Designing a minibinder against a Chitinophaga DUF2147 domain-containing protein

The target was a DUF2147 domain-containing protein from Chitinophaga: MKISMQRGVAMLTLILGLFSTNAFSQSPDKINGEWINDQHDKKILFHKAGDGTYEGEMIWSKETKAKPGQTIIKGLKYKDNKYTGGQLYLPARDEWVKCSAVLKNDNTLEITGSKSMFSKTVTWTK

The starting minibinder was: SFFPPPPDELMNFEEGAEFLRSMAEEIRRNPGDEEAMELYRELLEDFLDVMEALGNDYLLPPEQQ

Predicted starting complex, target first:
């Protein structure tokens, strides 16, 4: 009885470990994880969505305009060291605008949002 | 005339702020152009929204310093 449960847990742990390791070994997945902006008042968590695009969730904000855990970046597609074709949520207008991102290195991420003729790039670190 | 550049020519923070300043000056020289004033207000709101969503430390203060 005890031996059976230990074997089952060990087998499940091995399978999950292999699956998880493969998911995080790819270069495009380096955007995944927690990032803090240059002003240290916002944190975004990136992950790969089920459709293969990358999404970012606001997991912490000093201000209360965005709900914690809300997806604020979605639809980013990786190509040639860039993440393009995404959308960024603007809470003041309740609308989505264009978004792109570039990994400068493993610890530096530039996120660009744009609307109309304007754009803004903010540097994030982990 | 059409003030905004084509959609595929995006302006960064410094370029957008200067463009809006230039529009405000032109409006001051041509008072009564209600269409230009409305366009200016719309573009200013878009500019401020983008700056707020990506970190408000780059927004101009409410009173010019």

All structures and effects described here were predicted by computer and judged at the binding interface, not measured.

1. The first candidate carried F13->E/F19->Y in the binder's first helix. F13 had only grazed target S119 and K120, while F19 lay against target M117. It ranked better and became the best design so far. E13 formed a salt bridge with target K120, and Y19 kept the methionine contact. A carboxylate beside that lysine plausibly helped, though the mutations were not tested separately.

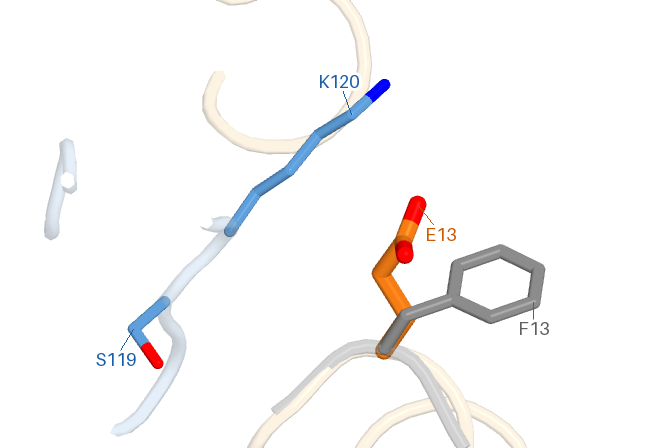
F13->E near target S119 and K120, with the old side chain gray, the new one orange and target residues blue. These views use one predicted model apiece and draw its polar contacts as dashes; the text follows the consensus of the predictions, so the two can differ.

2. Next came E13->Y/V50->E/L59->F. E13 held that salt bridge, V50 in the second helix sat among target S114, K115 and F118 to K120, and loop residue L59 touched target A66. The candidate ranked far worse and was dropped. No reliable complex emerged, so its contacts were unknown. Burying a charge in the valine's snug site may have been costly, but the other mutations could have contributed.

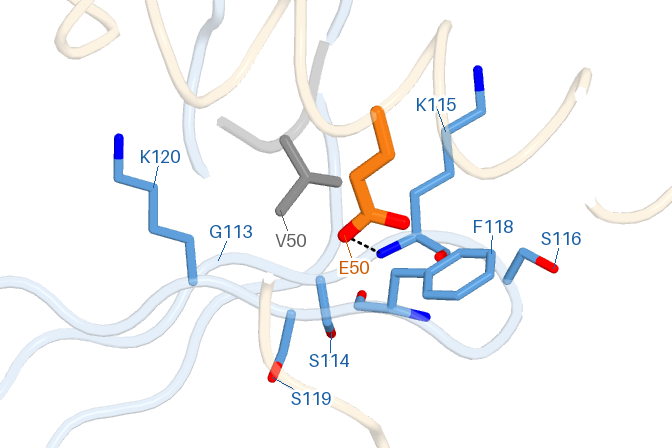
V50->E beside target G113 to S116 and F118 to K120.

3. In L20->I/A53->I/L54->F, the old L20 met target F118. In the loop after the second helix, A53 brushed target L88 and L90, and L54 rested on target L88, I111, V122 and W124. This combination was predicted to boost binding and became the best design so far. I20 kept its partner. I53 settled against target L88, L90, V97, G113 and K120, with a backbone hydrogen bond to that lysine, and F54 reached further, to target I44 and I72. The larger side chains probably filled this hydrophobic face of the target's strands more completely, though no single mutation could be credited.

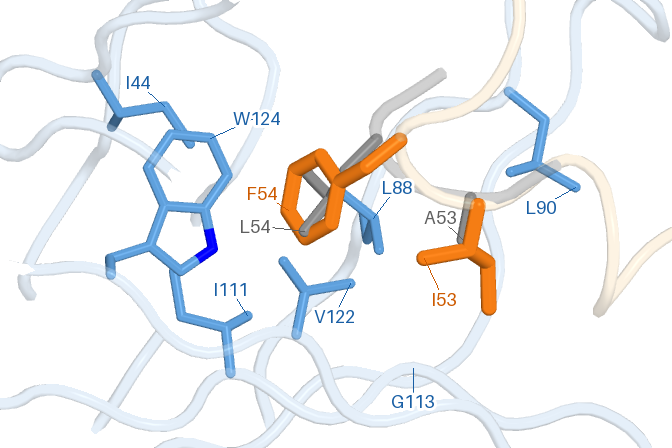
L54->F and A53->I among target I44, L88, L90, I111, G113, V122 and W124.

4. Y19->M/L60->Y/P61->S changed a tyrosine that now touched target M117 and F118, plus two tail residues, L60 against target A66 and P61 just reaching target Q70. The ranking was essentially unchanged, so the mutations were not kept. M19 preserved both contacts, Y60 moved to target K65, and S61 had no lasting partner. Position 19 apparently did not need a ring.

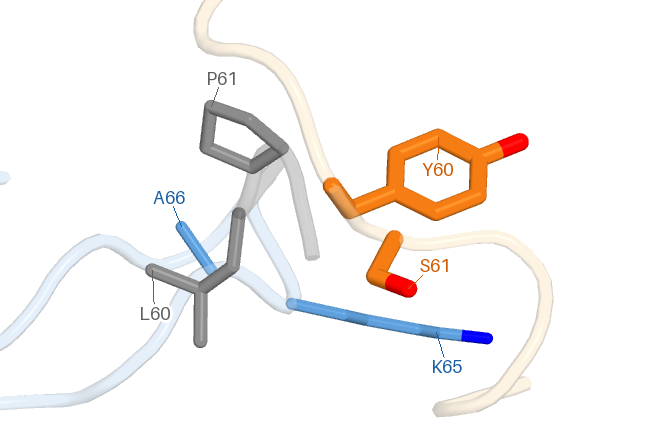
L60->Y and P61->S near target K65 and A66, with the old binder overlaid on the new pose.

5. Y58->N/L60->F/P61->I altered the same tail pair along with binder Y58, which lay against target K42, M58, I72 and P91 and hydrogen-bonded to the backbone of target Y89. The candidate ranked about level and was set aside. N58 lost those contacts, while F60 found target Q70 and P91, and I61 found target K65. These new contacts may have compensated, or the tyrosine contributed less than it appeared to.

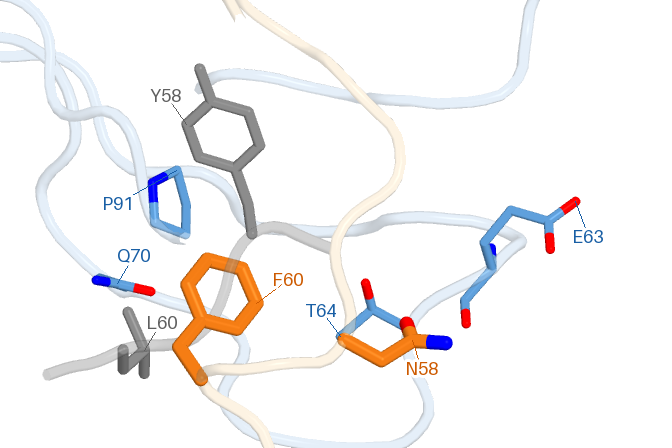
Y58->N and L60->F near target E63, T64, Q70 and P91, with the old binder overlaid on the new pose.

6. E9->K/V50->I reversed a loop charge that had no regular partner and enlarged the valine beside target S114, K115 and F118 to K120. Predicted binding hardly moved, and the valine version stayed. K9 also made no lasting contact, and I50 touched the same residues as before. The site seemed to have room for an extra carbon without rewarding it.

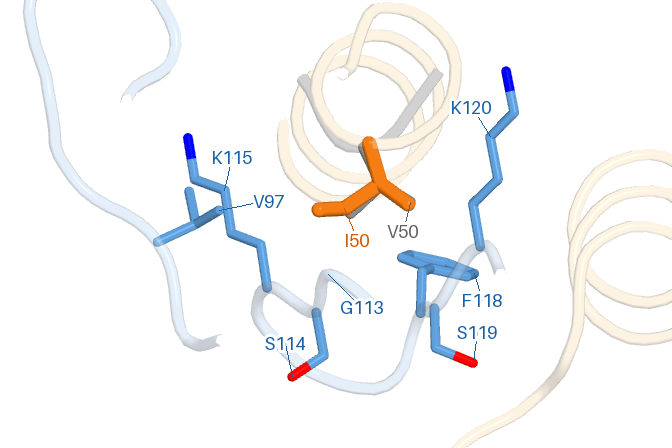
V50->I among target V97, G113 to K115 and F118 to K120.

7. With E13->K/Y19->H/N56->D, the residues replaced were E13 against target K120, Y19 against target M117 and F118, and N56 at the edge of target P91. This candidate ranked much the same and was not adopted. K13 and H19 made only faint contacts. D56 gained a salt bridge to target K42 but sat near the negative target E63, which may have offset it. The glutamate at binder position 13 appeared dispensable here.

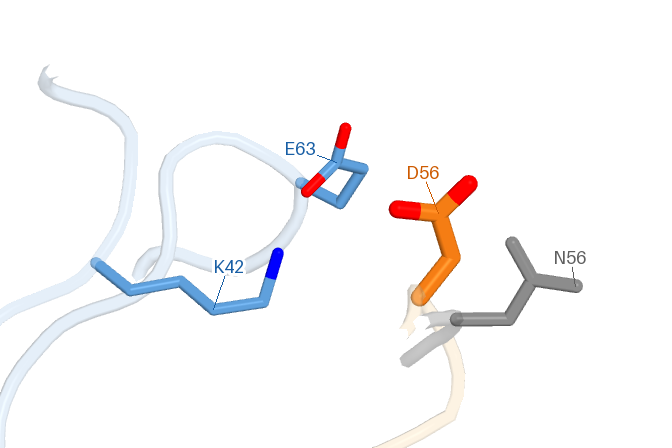
N56->D near target K42 and E63.

8. L10->F/Y19->H/L60->V changed L10, in the binder's opening loop against target M117 and S119, together with Y19 on target M117 and F118 and L60 on target A66. It was expected to bind about as well, and was left behind. F10 added contacts with target S114 and S116, H19 again largely withdrew, and V60 met target T64. Position 10 seemed to accept a larger hydrophobic group.

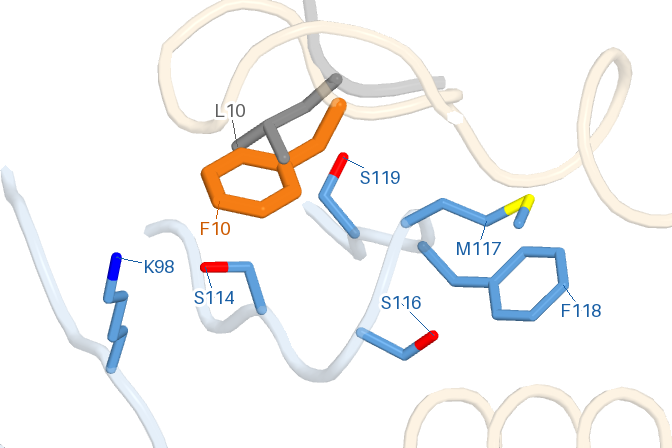
L10->F beside target K98, S114 and S116 to S119.

9. G16->I/L43->Y added bulk to both helices, where G16 had skimmed target F118 and L43 had pressed against target M117 and F118. The candidate was expected to be a much weaker binder and was rejected. Both new side chains touched target F118, and Y43 still reached target M117, but binder I20 lost the phenylalanine and binder V50 lost target S114. The likeliest reading was crowding of the pocket that received the target's loop, by either mutation or both.

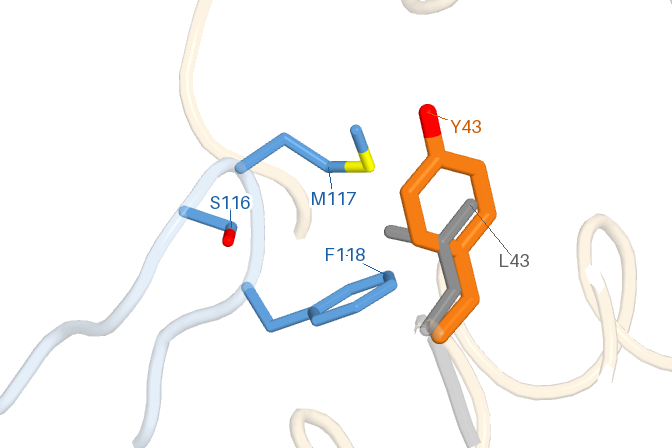
L43->Y beside target S116, M117 and F118.

10. Y19->L/E45->L/Y58->H replaced Y19 at target M117 and F118, the unengaged E45 on the second helix, and Y58 with its contacts around target M58 and P91. It ranked neither better nor worse, and nothing was carried forward. L19 kept only target F118, L45 stayed clear of the target, and H58 merely brushed target E63 and T64. Once more, the contacts of binder Y58 looked expendable.

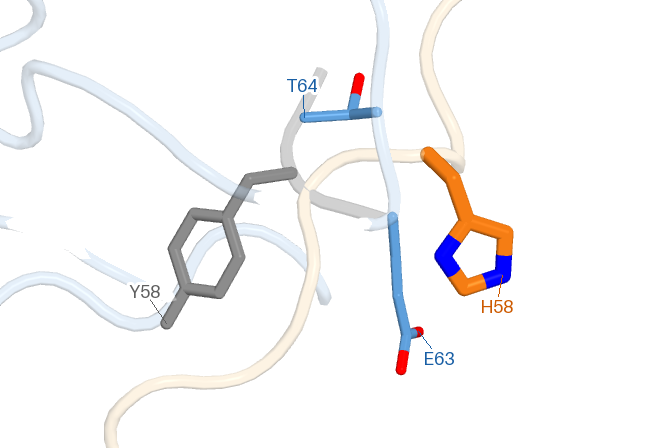
Y58->H near target E63 and T64, with the old binder overlaid on the new pose.

11. E13->L/V50->A/L60->F acted on E13 at target K120, V50 in its site along target S114 to K120, and L60 at target A66. These mutations were predicted to diminish binding and were discarded. The binder sat differently on the target. A50 retained only target F118, which binder Y19 and I20 both lost, while L13 and F60 made little or no contact. Alanine was probably too small to hold the helix in place, although it was not tested alone.

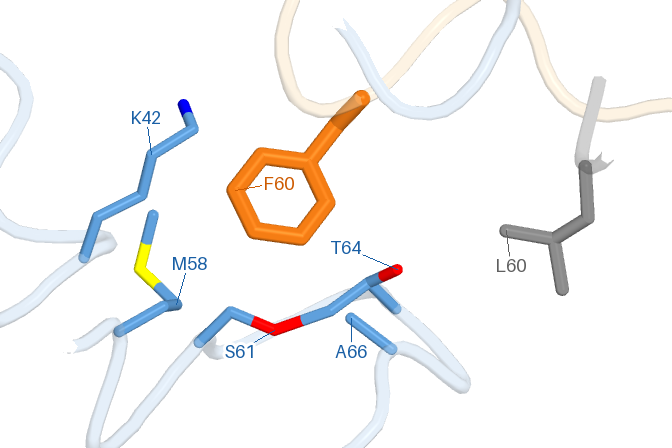
L60->F near target K42, M58, S61, T64 and A66, with the old binder overlaid on the new pose.

12. E45->L/L60->F revisited the partnerless E45 and the leucine on target A66. The candidate ranked on a par with the best design so far, which stood. L45 grazed target R93, and F60 lay against target K67 and Q70. The changing partners of this phenylalanine suggested a mobile tail, and made it an unlikely cause of the previous setback.

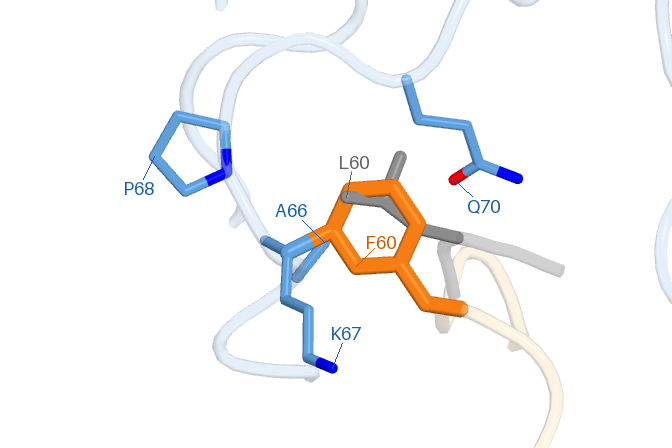
L60->F beside target A66, K67, P68 and Q70.

13. F54->W/Y58->K/P61->F enlarged the ring seated on target I44, I72, L88, I111, V122 and W124, and replaced Y58 near target M58 and P61 near target Q70. Predicted binding stayed about the same, so none was retained. W54 kept the whole patch and added target K42, M58 and I73. K58 touched only target T64, while F61 spread over target M58, T64, A66 and G69. The patch apparently had room for tryptophan, but the added contacts brought no net benefit in this combination.

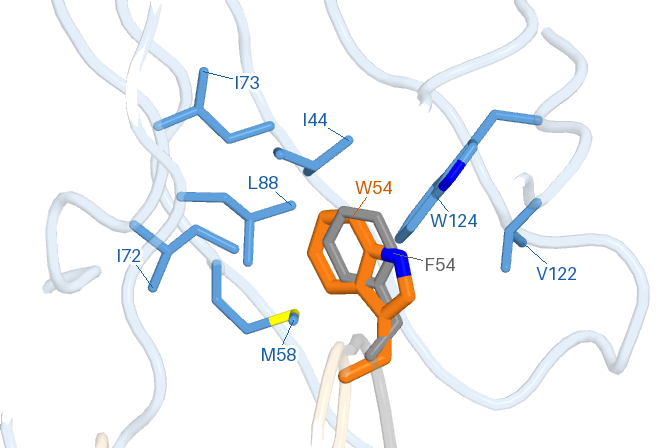
F54->W among target I44, M58, I72, I73, L88, V122 and W124.

14. L10->N/F47->N put amides in place of L10, against target M117 and S119, and F47, on the second helix against target F118. The result ranked far worse and went no further. The prediction gave no trustworthy arrangement of the pair. Small polar groups presumably could not shelter the target's methionine and phenylalanine, and losing F47 may also have loosened the binder's own core.

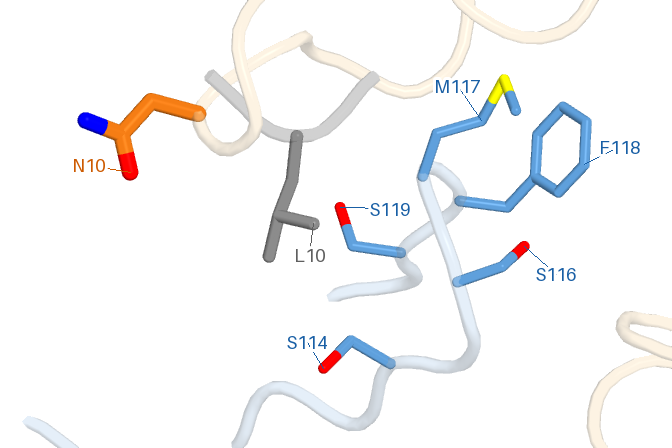
L10->N near target S114 and S116 to S119, with the variant overlaid on the earlier design's pose.

15. P6->V/D49->Y/Y58->E replaced the unengaged loop residue P6, Y58 near target M58, and helix residue D49, which formed salt bridges with target R93 and K115 but lay near target E95. Its rank was little changed, and it was not kept. V6 touched target M117, and E58 made little contact. Y49 lay along target L90, R93 and K115 and hydrogen-bonded to target E95, perhaps making up for the lost charge pairs.

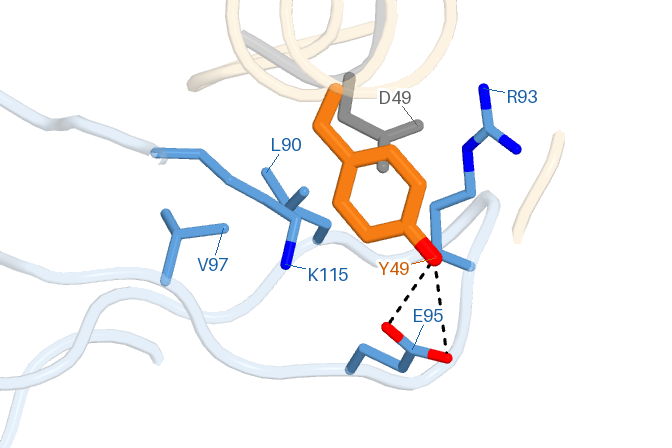
D49->Y among target L90, R93, E95, V97 and K115.

16. In E13->L/L60->T/E63->W, the old residues touched target K120, A66 and, faintly, K67, respectively. The candidate ranked about the same and was passed over. L13 still lay against target K120, T60 skimmed target T64, and W63 found no partner. Since leucine was tolerated at position 13 here, suspicion for candidate 11 fell more firmly on V50->A.

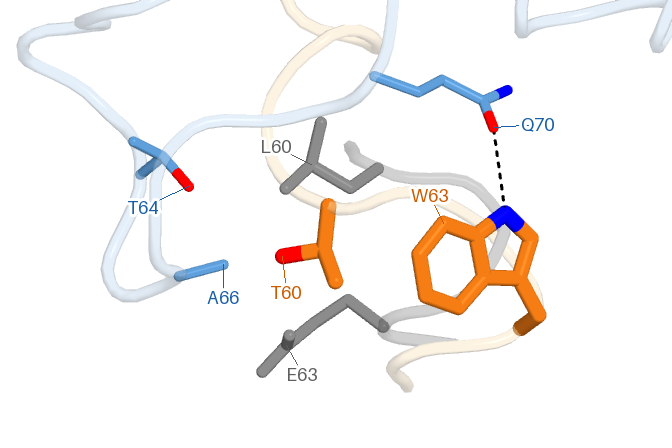
L60->T and E63->W near target T64, A66 and Q70, with the old binder overlaid on the new pose.

17. E45->A/D57->N removed two binder charges, the unpaired E45 and loop residue D57, which sat near the similarly charged target E63. No real change in binding was predicted, and both charges stayed. A45 made no regular contact, and N57 rested on target P91. Any repulsion was probably mild in this exposed spot.

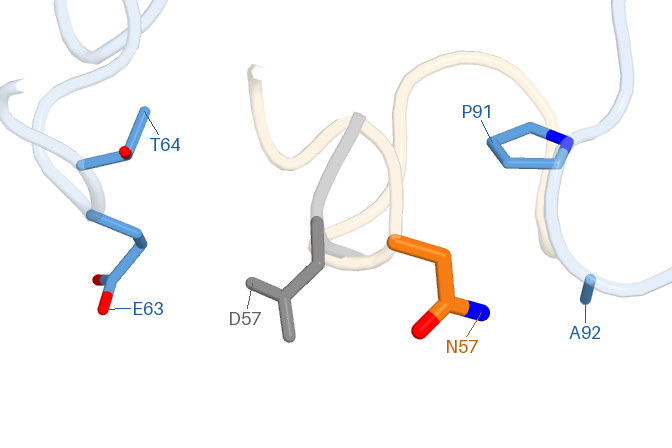
D57->N near target E63, T64, P91 and A92.

18. Y19->F/D49->A/L60->P changed Y19 on target M117 and F118, D49 with its salt bridges to target R93 and K115, and L60 on target A66. This candidate also ranked level and was not taken up. F19 kept both contacts, A49 touched only target R93, and P60 brushed target T64. Neither the tyrosine's hydroxyl nor the aspartate's charge seemed essential.

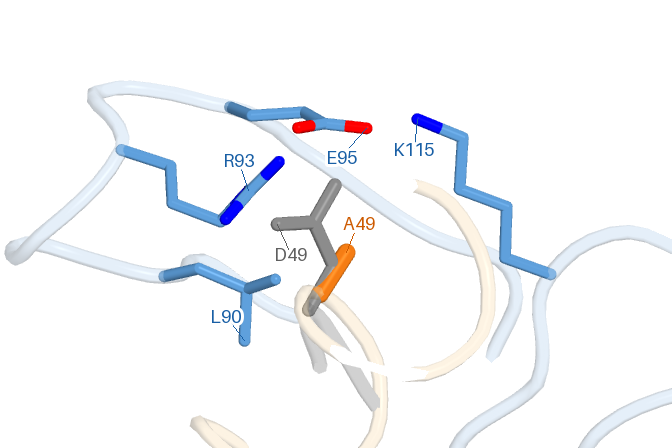
D49->A near target L90, R93, E95 and K115.

19. E45->Q/Y58->P/E63->P replaced the free E45, Y58 with its hydrogen bond to target Y89, and binder E63, which just reached target K67. The ranking held steady, as did the best design so far. Q45 grazed target R93, P58 met target M58, Q70 and I72, and P63 had no partner. Tolerance of proline again suggested that the tail demanded little.

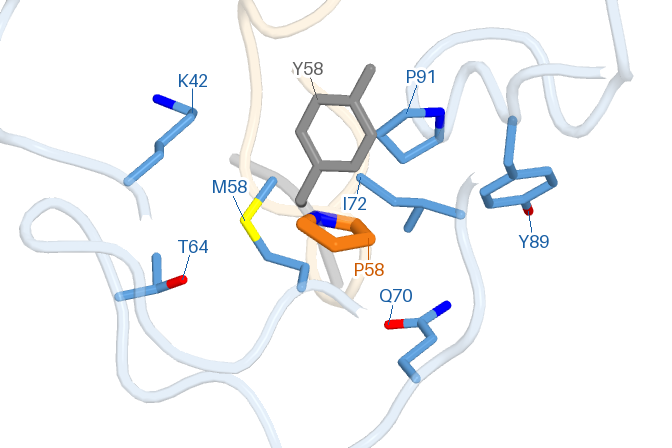
Y58->P among target K42, M58, T64, Q70, I72, Y89 and P91.

The overall best was candidate 3, carrying F13->E/F19->Y/L20->I/A53->I/L54->F. It ranked far better than the start, with a confidently predicted interface, and its sequence was: SFFPPPPDELMNEEEGAEYIRSMAEEIRRNPGDEEAMELYRELLEDFLDVMEIFGNDYLLPPEQQ

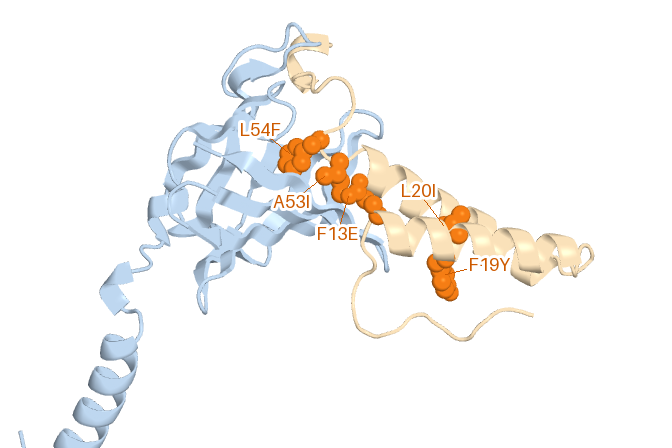
The final complex, with the target pale blue, the binder pale orange and side chains that differ from the start as orange spheres.

The predictions favored a binder that gripped two hydrophobic features. One was the target's M117 and F118, enclosed by binder L10, Y19, I20, L43 and F47, with the backbone of binder M11 hydrogen-bonded to target M117 and S119. Binder position 10 accepted leucine or phenylalanine, and position 50 alongside suited valine or isoleucine. The other was the strand surface around target L88, I111, V122 and W124, best covered by isoleucine at binder position 53 and a large aromatic at 54.

The combinations to avoid were those that made binder positions 10 and 47 polar, crowded 16 and 43, or put a charge or an alanine at 50. Binder positions 13, 19, 45 and 49 and the tail positions tested from 56 onward were mostly forgiving. This target appeared to want closely fitted nonpolar side chains at its two patches more than extra salt bridges around them.